User: What is the target?

Expert: It is a DUF86 domain-containing protein, possibly just one domain of it. No binding has been measured: all the structures and outcomes here are computed predictions.

User: These are the sequences.

Target: MGLKIEPEFIERKYPNAYRIIGEDVKALSDLQDRFLKISEQIKDGKFPSFTELGHDAFQMGYKLGTIGESLWIAHRKKAITHSDLGDLVFIHFDVDKVLPMLDKVGEELNNMLIEKLAKNVGKEKARAILGW

Starting antibody Fv: VH: QVQLVQSGAEVKKPGSSVKVSCKASGYTFDSNVVHWVRQAPGQGLEWIGWINFDEDITEYNEKFKGKATITADESTNTAYMELSSLRSEDTAVYYCAREDEEIEMAYWGQGTLVTVSS VL: DIQMTQSPSTLSASVGDRVTITCRSSQSNIGFGGDDYLEWYQQKPGKAPKLLIYKASNLQSGVPARFSGSGSGTEFTLTISSLQPDDFATYYCFQVTPSYETFGQGTKVEVK

The two are predicted to dock like this:
């Protein structure tokens, strides 16, 4: 349910692939948890660490790339099937399905910036200034 | 000296099945991939599928899904390919071939002629 | 379906000729870019194929130096620098794709 990667589900359904990519899958899931924590901070009106956000976004992209490369090599070595490769690449580790958490954090941050600016200049003008 | 020895030629009727074996001799498989390839009379090579003995995983050319079943017995170093619901167009020489390092088909069996006729 | 296309299908040549055979992947099958896992096989009538070249350009042990392979991505070439009598045979390329492993349709090299 939802966009959260669950390592235990990947392990059960794709055990051969998980032996190869499991550490990266866990790391990606942990990065998603960090984005969820950042989302909670923003909802509480707290600015996140922008350095941490940037690092975690970069690490998420890097882990997706590493997973893709590892799955291709695994398929070349006959350690997984074409069906497993297709499922993992196009369903579970597709950029458009994994990165919506980053988009959500961006939207929540924009809303927080609008609310904080609106305290000084009114809500309608705050939205015009931010251009979002 | 690596040799892949295949089972002998078969003559089969339409609608029946056949199981071709491929046994390695003079070498013990460590962890190997075996391919199956067919060549109809006067035609080119067609890849059927592979089995990885270590992972107990098979992969098939889509054309042969439901037609071919590839299995193996690691204890005897023997791969098998069964063809079901044979038709005349299944008449071909069937080869097994073994992967070695980064070479997909480094060693080949002698081929097994399967003839399907009424 | 993903296809490999060899050209030419048949080639007439004389001993001493330089022979070039090309293998081209269809646009949809490679997806992964720059796949160098392409092999060349020689087959003579009544015999199993024999490996000549692996990883596009590596000459297998025991294969004469007149054989060479080149190319990357979607286009690969087998070259015989000076054709010998033993080289009249059918040649196949073989590549692992994202979907399947597949052979080209073959190139028969015949005496002119």
């Amino acid at each position: 349910m939802g966009l959260k990667i669950e390592p235990e589900f990947i392990e059960r359904k794709y055990p051969n692939a998980y032996r190869i990519i499991g550490e990266d899958v866990k790391a990606l899931s942990d990065l998603q948890d960090r984005f969820l924590k950042i989302s909670e901070q923003i909802k509480d009106g707290k600015f996140p660490s922008f350095t941490e956000l940037g690092h975690d976004a970069f690490q998420m992209g890097y882990k997706l790339g590493t997973i893709g490369e590892s799955l291709w090599i695994a398929h070349r070595k006959k350690a997984i099937t074409h069906s497993d490769l297709g499922d993992l690449v196009f369903i579970h580790f597709d950029v458009d399905k994994v990165l919506p958490m980053l988009d959500k954090v961006g939207e929540e941050l924009n809303n927080m910036l609008i609310e904080k600016l609106a305290k000084n200049v009114g809500k309608e003008k705050a939205r015009a200034i931010l251009g979002w | 000296q690596v040799q892949l020895v295949q089972s002998g030629a078969e003559v089969k009727k339409p609608g029946s099945s056949v199981k071709v074996s491929c046994k390695a001799s003079g070498y013990t498989f460590d962890s190997n991939v075996v391919h199956w390839v067919r060549q109809a009379p006067g035609q080119g090579l067609e890849w059927i599928g592979w089995i990885n003995f270590d992972e107990d995983i098979t992969e098939y050319n889509e054309k042969f899904k439901g037609k071919a079943t590839i299995t193996a017995d690691e204890s005897t170093n023997t791969a098998y390919m069964e063809l079901s619901s044979l038709r005349s167009e299944d008449t071909a020489v069937y080869y097994c071939a073994r992967e070695d390092e980064e070479i997909e088909m480094a060693y080949w069996g002698q081929g097994t002629l399967v003839t399907v006729s009424s | 379906d993903i296809q490999m296309t060899q050209s030419p299908s048949t080639l007439s040549a004389s001993v001493g000729d330089r022979v070039t055979i090309t293998c081209r992947s269809s646009q949809s099958n490679i997806g992964f870019g720059g796949d160098d896992y392409l092999e060349w096989y020689q087959q003579k009538p009544g015999k199993a194929p024999k490996l000549l070249i692996y990883k596009a350009s590596n000459l297998q042990s025991g294969v004469p130096a007149r054989f060479s392979g080149s190319g990357s991505g979607t286009e690969f070439t087998l070259t015989i620098s000076s054709l010998q009598p033993d080289d009249f045979a059918t040649y196949y390329c073989f590549q692992v794709t994202p979907s399947y492993e597949t052979f080209g349709q073959g190139t028969k090299v015949e005496v002119k």

Where does the antibody sit?

Expert: Over the target's K78–T81 loop and nearby helical residues, including R19, W72, R76 and H82. Numbering is sequential along each chain. Antibody residues carry VH or VL, and unmarked residues are the target's.

User: What about a design with VH E55D, VL G31I and VL V96T?

Expert: VH E55 forms a salt bridge with R19, VL G31 has no lasting contact, and VL V96 grazes W72 and R76. Predicted affinity is about unchanged, so the start remains the running best. The shorter acid still reaches R19, and the new VL side chains touch little.

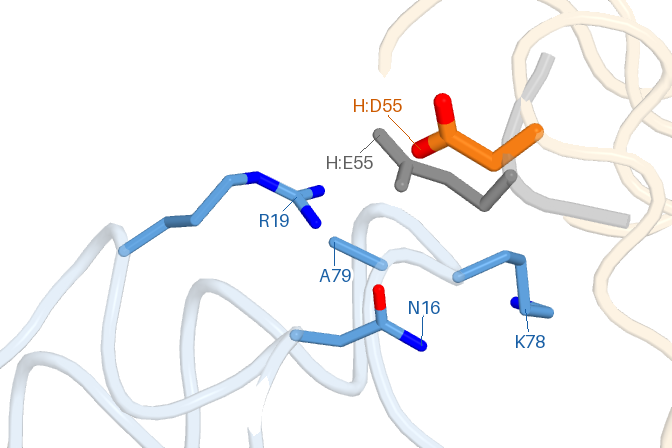
VH E55D near R19, with the old side chain gray, the new one orange and target residues blue. These views use one predicted model apiece and draw its polar contacts as dashes; some don't hold up in repeat predictions, and the text doesn't count them.

User: And VH N52L, VH I57V and VL Y37E?

Expert: VH N52 lies against K78 and hydrogen-bonds to its backbone, VH I57 touches N16 and A79, and VL Y37 rests on R76. Predicted affinity falls sharply, with no reliable pose. Leucine cannot make that hydrogen bond, which may contribute.

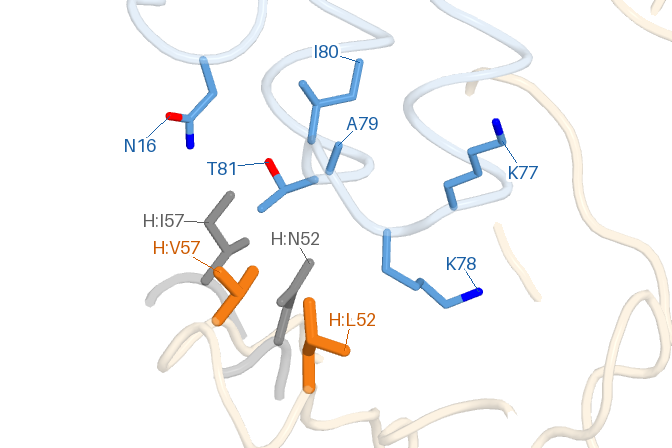
VH I57V and VH N52L beside N16 and K77–T81.

User: VL Y37W, V96A and E101D?

Expert: The first two sit by R76, while VL E101 pairs with K78. Little change in affinity is expected. Tryptophan keeps the R76 contact, but aspartate loses the salt bridge, suggesting that it is dispensable.

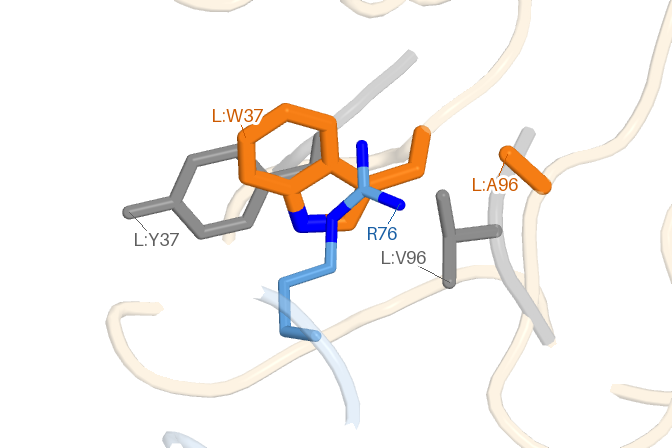
VL Y37W and VL V96A beside R76.

User: How about VH V33W, VH W50Y and VL V96Q?

Expert: Both VH residues lean on K78, and VL V96 only brushes the target. This is expected to hurt badly. No convincing pose emerges, but tryptophan in place of a small valine could crowd K78.

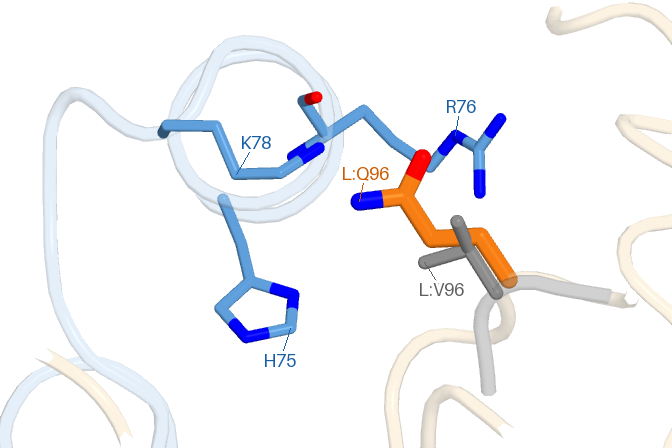
VL V96Q overlaid on the earlier pose, near H75, R76 and K78.

User: VH N52G with VL Y37R and VL E101S?

Expert: VH N52 and VL E101 engage K78, and VL Y37 touches R76. Predicted affinity falls, and the pose is uncertain. Glycine gives up the side-chain hydrogen bond, and arginine may repel R76.

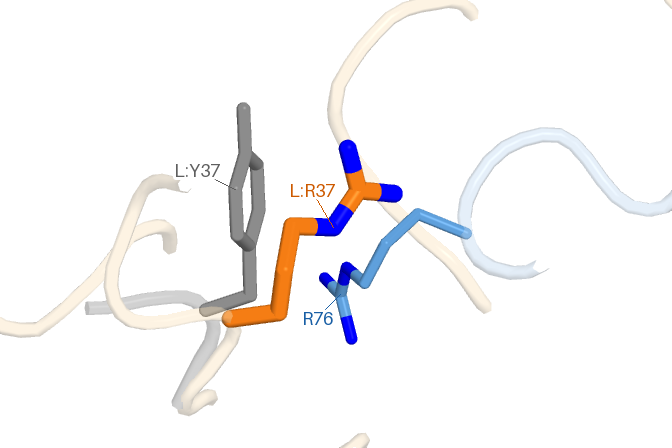
VL Y37R overlaid on the earlier pose, near R76.

User: What do VH H35Q, W50E and N52D do?

Expert: All three original residues border K78, VH H35 only lightly. Predicted affinity drops steeply, with no dependable pose. Acids might seem to suit lysine, but K78's hydrocarbon stem and backbone probably need other partners.

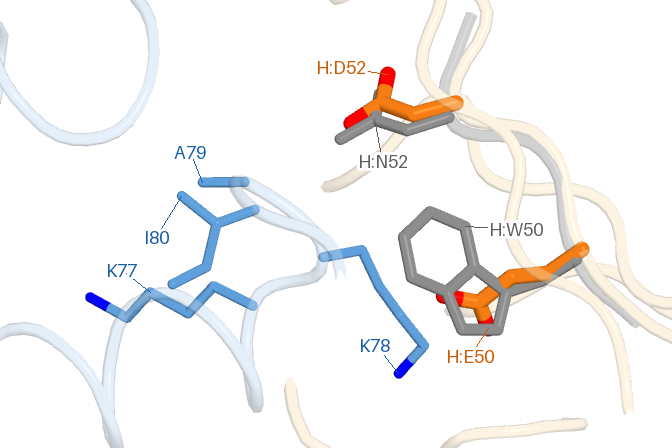
VH N52D and VH W50E overlaid on the earlier pose, beside K77–I80.

User: VH W50L, VH E99R and VL P98T?

Expert: VH W50 lies against K78, VH E99 pairs with its charge, and the VL P98 backbone bonds to H82. Predicted affinity holds about level. Leucine still covers K78, and threonine keeps the H82 bond while touching W72 and L85. Arginine bonds to the R76 backbone but brings like charges together, so gains and losses may cancel.

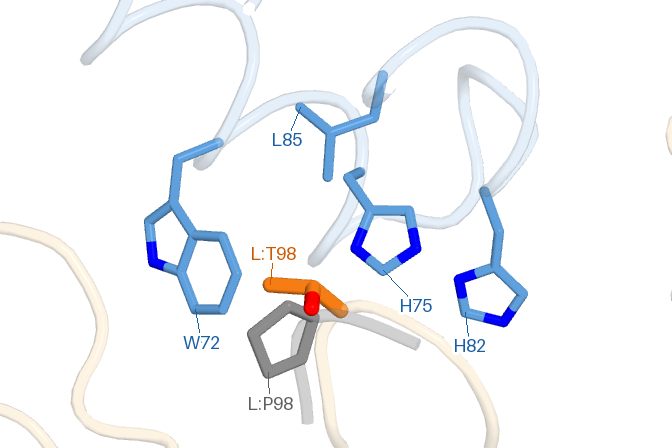
VL P98T among W72, H75, H82 and L85.

User: And VH V33M, E55K and E59Y?

Expert: VH V33 touches K78, and VH E55 pairs with R19. VH E59 lies along T81 and H82, bonding to the H82 backbone. These replacements are expected to hurt greatly, and no trustworthy pose results. Lysine facing R19 and a disturbed H82 bond are both plausible causes.

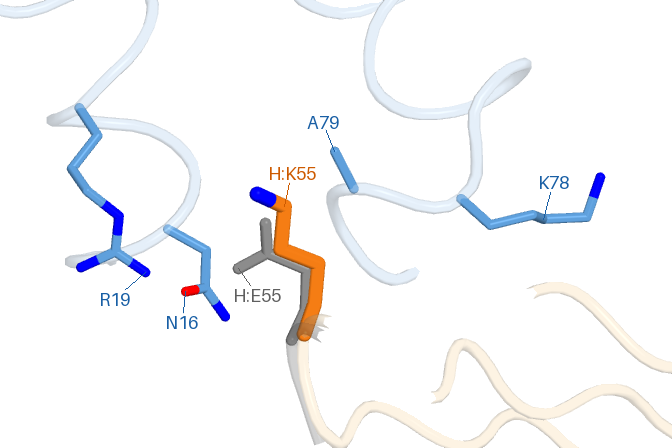
VH E55K near N16, R19, K78 and A79.

User: VL G34W, Y37N and E101L?

Expert: VL G34 makes no regular contact, VL Y37 rests on R76, and VL E101 pairs with K78. Predicted affinity rises, making this the running best. Tryptophan settles against G68, W72 and V89, hydrogen-bonding to E69 and the G68 backbone. Leucine meets H82, asparagine skims W72 and R76, and VL F32 shifts from W72 to F90. The newly covered surface probably outweighs the lost salt bridge, though no replacement is isolated.

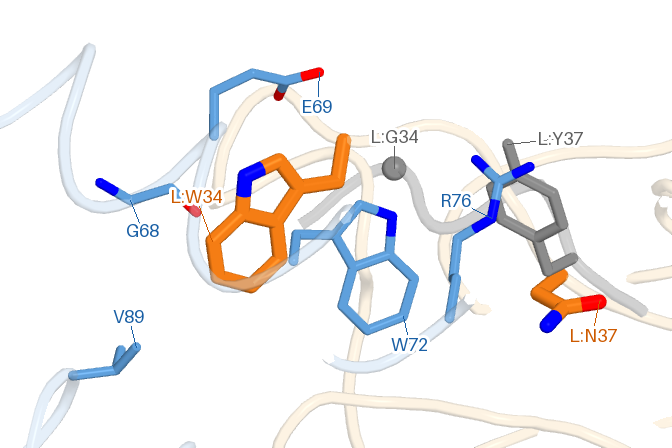
VL G34W and VL Y37N near G68, E69, W72, R76 and V89, with the old binder overlaid on the new pose.

User: From there, VH N52L, VH E104L and VL P98N?

Expert: VH N52 holds the K78 backbone, VH E104 pairs with its charge, and VL P98 now nestles against W72, L85 and F90. A large fall in affinity is predicted, without a credible pose. The design likely mismatches both areas, removing polar partners from K78 and putting an amide against hydrophobic residues.

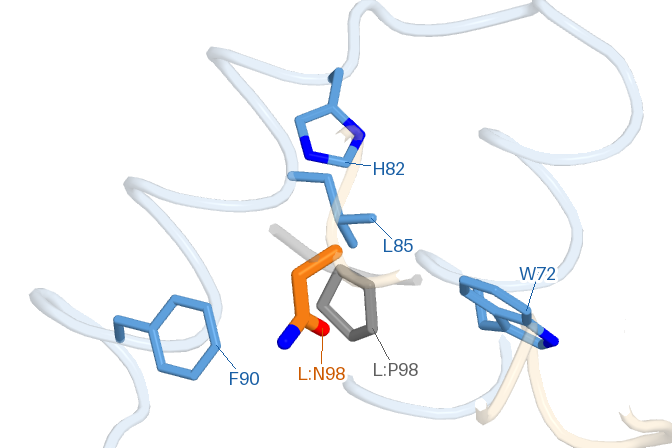
VL P98N overlaid on the earlier pose, among W72, H82, L85 and F90.

User: VH H35N, VH E59S and VL T97E?

Expert: VH H35 grazes K78, VH E59 bonds to the backbone of H82 and S83, and the VL T97 backbone bonds to H82. Predicted affinity falls a long way. The pose is unresolved, but serine may be too short to make glutamate's bonds.

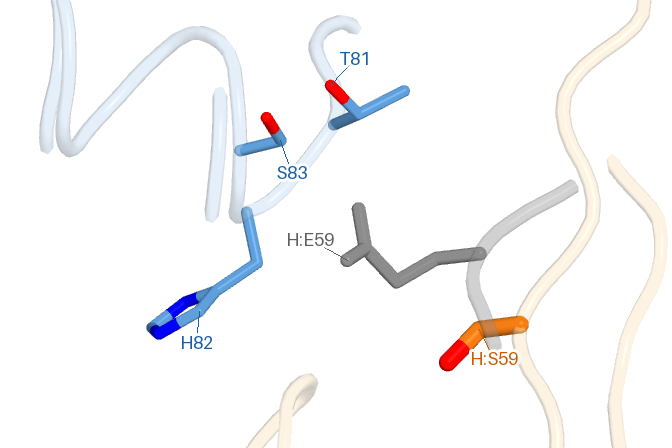
VH E59S beside T81, H82 and S83.

User: What about VH H35Y, VH I57L and VL F32I?

Expert: VH H35 just reaches K78, VH I57 touches A79, and VL F32 covers V89 and F90. The combination is expected to help and becomes the running best. Tyrosine presses on K78, and leucine spans A79, I80 and T81. VL I32 loses contact, so a closer fit around the loop is the likelier source of the gain.

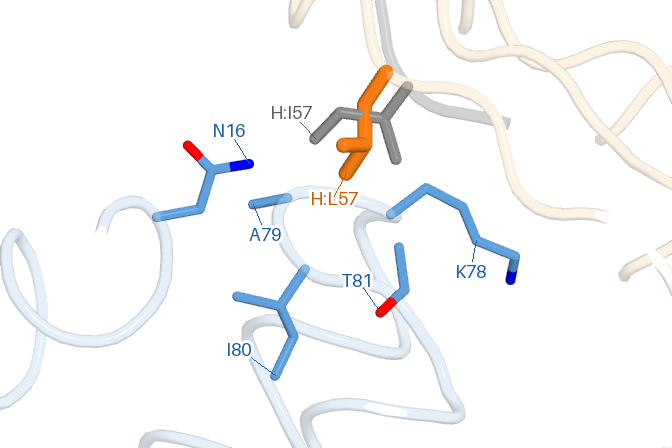
VH I57L beside N16 and K78–T81.

User: VH Y35L, VH L57W and VL P98N?

Expert: Those residues rest on K78, on A79–T81, and on L85 and F90, respectively. Predicted affinity plunges, leaving no reliable pose. Tryptophan may overfill the space beside the loop, and asparagine again seems ill suited to the hydrophobic patch.

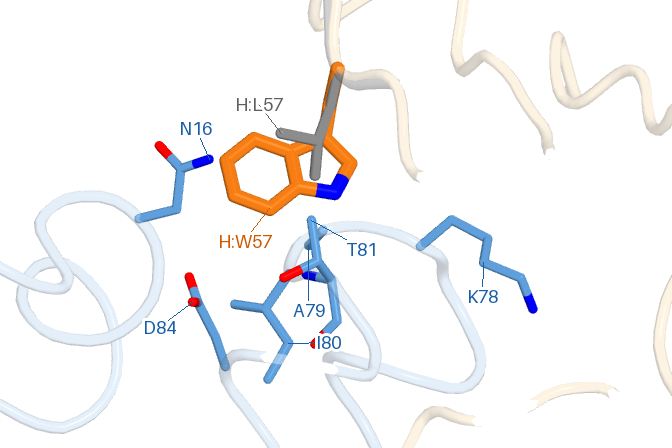
VH L57W overlaid on the earlier pose, near N16, K78–T81 and D84.

User: VH E104D, VL G31W and VL I32F?

Expert: VH E104 pairs with K78, and neither VL residue holds a contact. Predicted affinity rises, and this design takes over as the running best. Aspartate pairs with R76, tryptophan reaches V95, and the restored phenylalanine lies on G68 and V89. VH Y35 eases off K78, and VL N29 leaves W72. The rings plausibly help by covering more nonpolar surface, although the acid's move may also count.

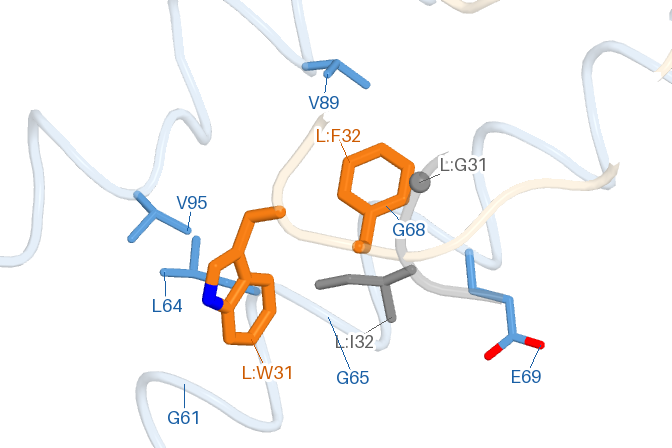
VL I32F and VL G31W near G65, G68, V89 and V95.

User: And VL W31F, V96I and L101W?

Expert: These positions touch V95, W72 and H82, in that order. The change is expected to hurt. Phenylalanine loses V95 and only grazes target L99. Isoleucine adds H75, and tryptophan adds H75 and K78, but VH W50 leaves T81 and VL Y100 loses its backbone bond to H82. The extra bulk may displace useful contacts.

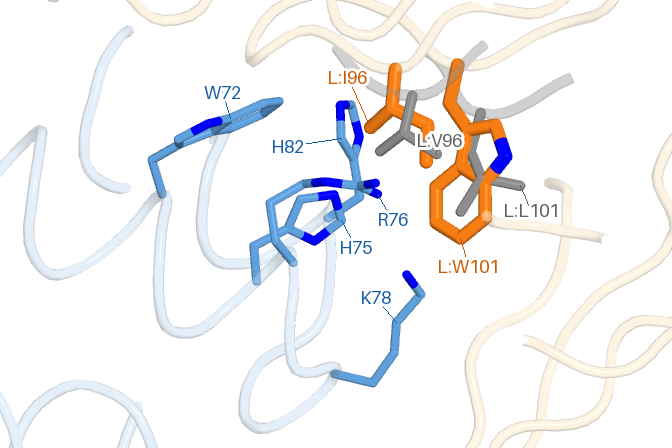
VL V96I and VL L101W among W72, H75, R76, K78 and H82.

User: VH V33Y, N52Q and E59M?

Expert: VH V33 touches K78, VH N52 bonds to the backbone of K77 and K78, and VH E59 to that of H82 and S83. Predicted affinity falls heavily, with no settled pose. Tyrosine may crowd the loop and glutamine overshoot it, while methionine cannot reproduce glutamate's bonds.

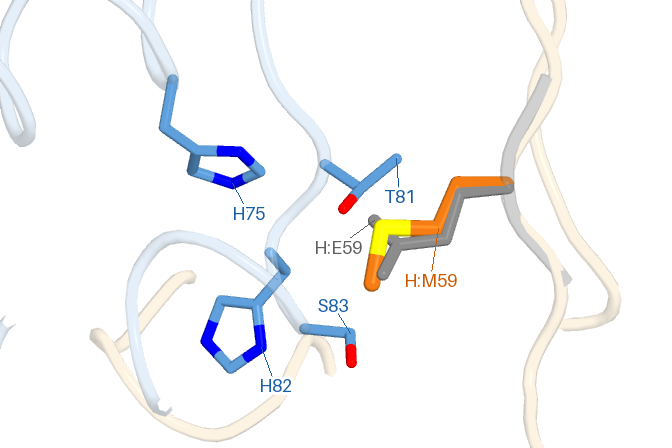
VH E59M overlaid on the earlier pose, near H75 and T81–S83.

User: VH L57F, VL F32Y and VL L101F?

Expert: VH L57 spans A79–T81, VL F32 lies on G68 and V89, and VL L101 touches H82. This design is expected to hurt severely. Both new phenylalanines keep the old contacts, and VH F57 adds N16. However, VL Y32 disengages, VH W50 leaves T81, and the VH E55 salt bridge to R19 breaks. The ring at VH 57 may nudge its neighbors aside, and tyrosine's hydroxyl may suit a nonpolar surface poorly.

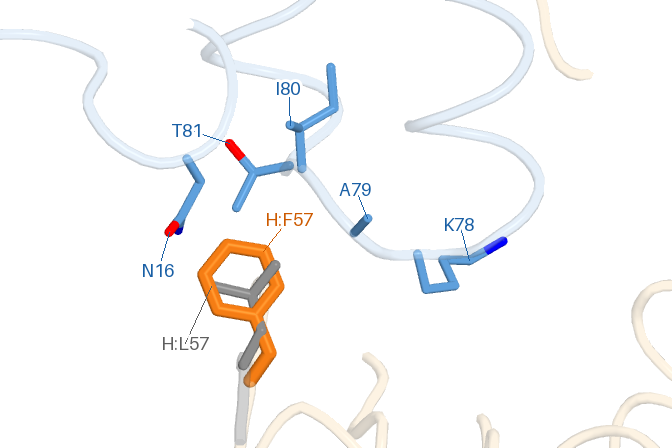
VH L57F beside N16 and K78–T81.

User: Which design is best overall?

Expert: The one carrying VH H35Y, I57L and E104D with VL G31W, G34W, Y37N and E101L. Its predicted affinity is far above the start's, with moderate confidence in the modelled interface.

Its sequence: VH: QVQLVQSGAEVKKPGSSVKVSCKASGYTFDSNVVYWVRQAPGQGLEWIGWINFDEDLTEYNEKFKGKATITADESTNTAYMELSSLRSEDTAVYYCAREDEEIDMAYWGQGTLVTVSS VL: DIQMTQSPSTLSASVGDRVTITCRSSQSNIWFGWDDNLEWYQQKPGKAPKLLIYKASNLQSGVPARFSGSGSGTEFTLTISSLQPDDFATYYCFQVTPSYLTFGQGTKVEVK

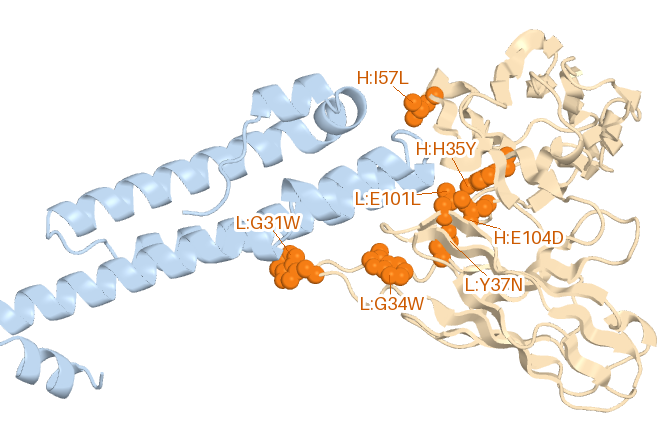
The whole final complex, with the target pale blue, the binder pale orange and side chains that differ from the start as orange spheres.

User: So what does this target want from a binder?

Expert: The predictions favor a snug fit around the K78 loop: small VH V33, hydrogen-bonding VH Y35, hydrophobic VH W50 and aliphatic VH L57. VH N52 and VH E59 supply polar groups of suitable length for the target's backbone. Acids at VH 55 and VH 104 meet R19 and R76, while individual salt bridges to K78 appear more negotiable.

On VL, they favor aromatic W31, F32 and W34 over the target's V95, V89 and W72. VL P98 suits L85 and F90, and VL L101 suits H82, which also bonds to the neighboring VL backbone.

They disfavor replacing VH N52 or VH E59, enlarging VH 33, rings at VH 57 or VL 101, lysine facing R19, and asparagine at VL 98. Every design combines several replacements, so each single-position preference remains an inference.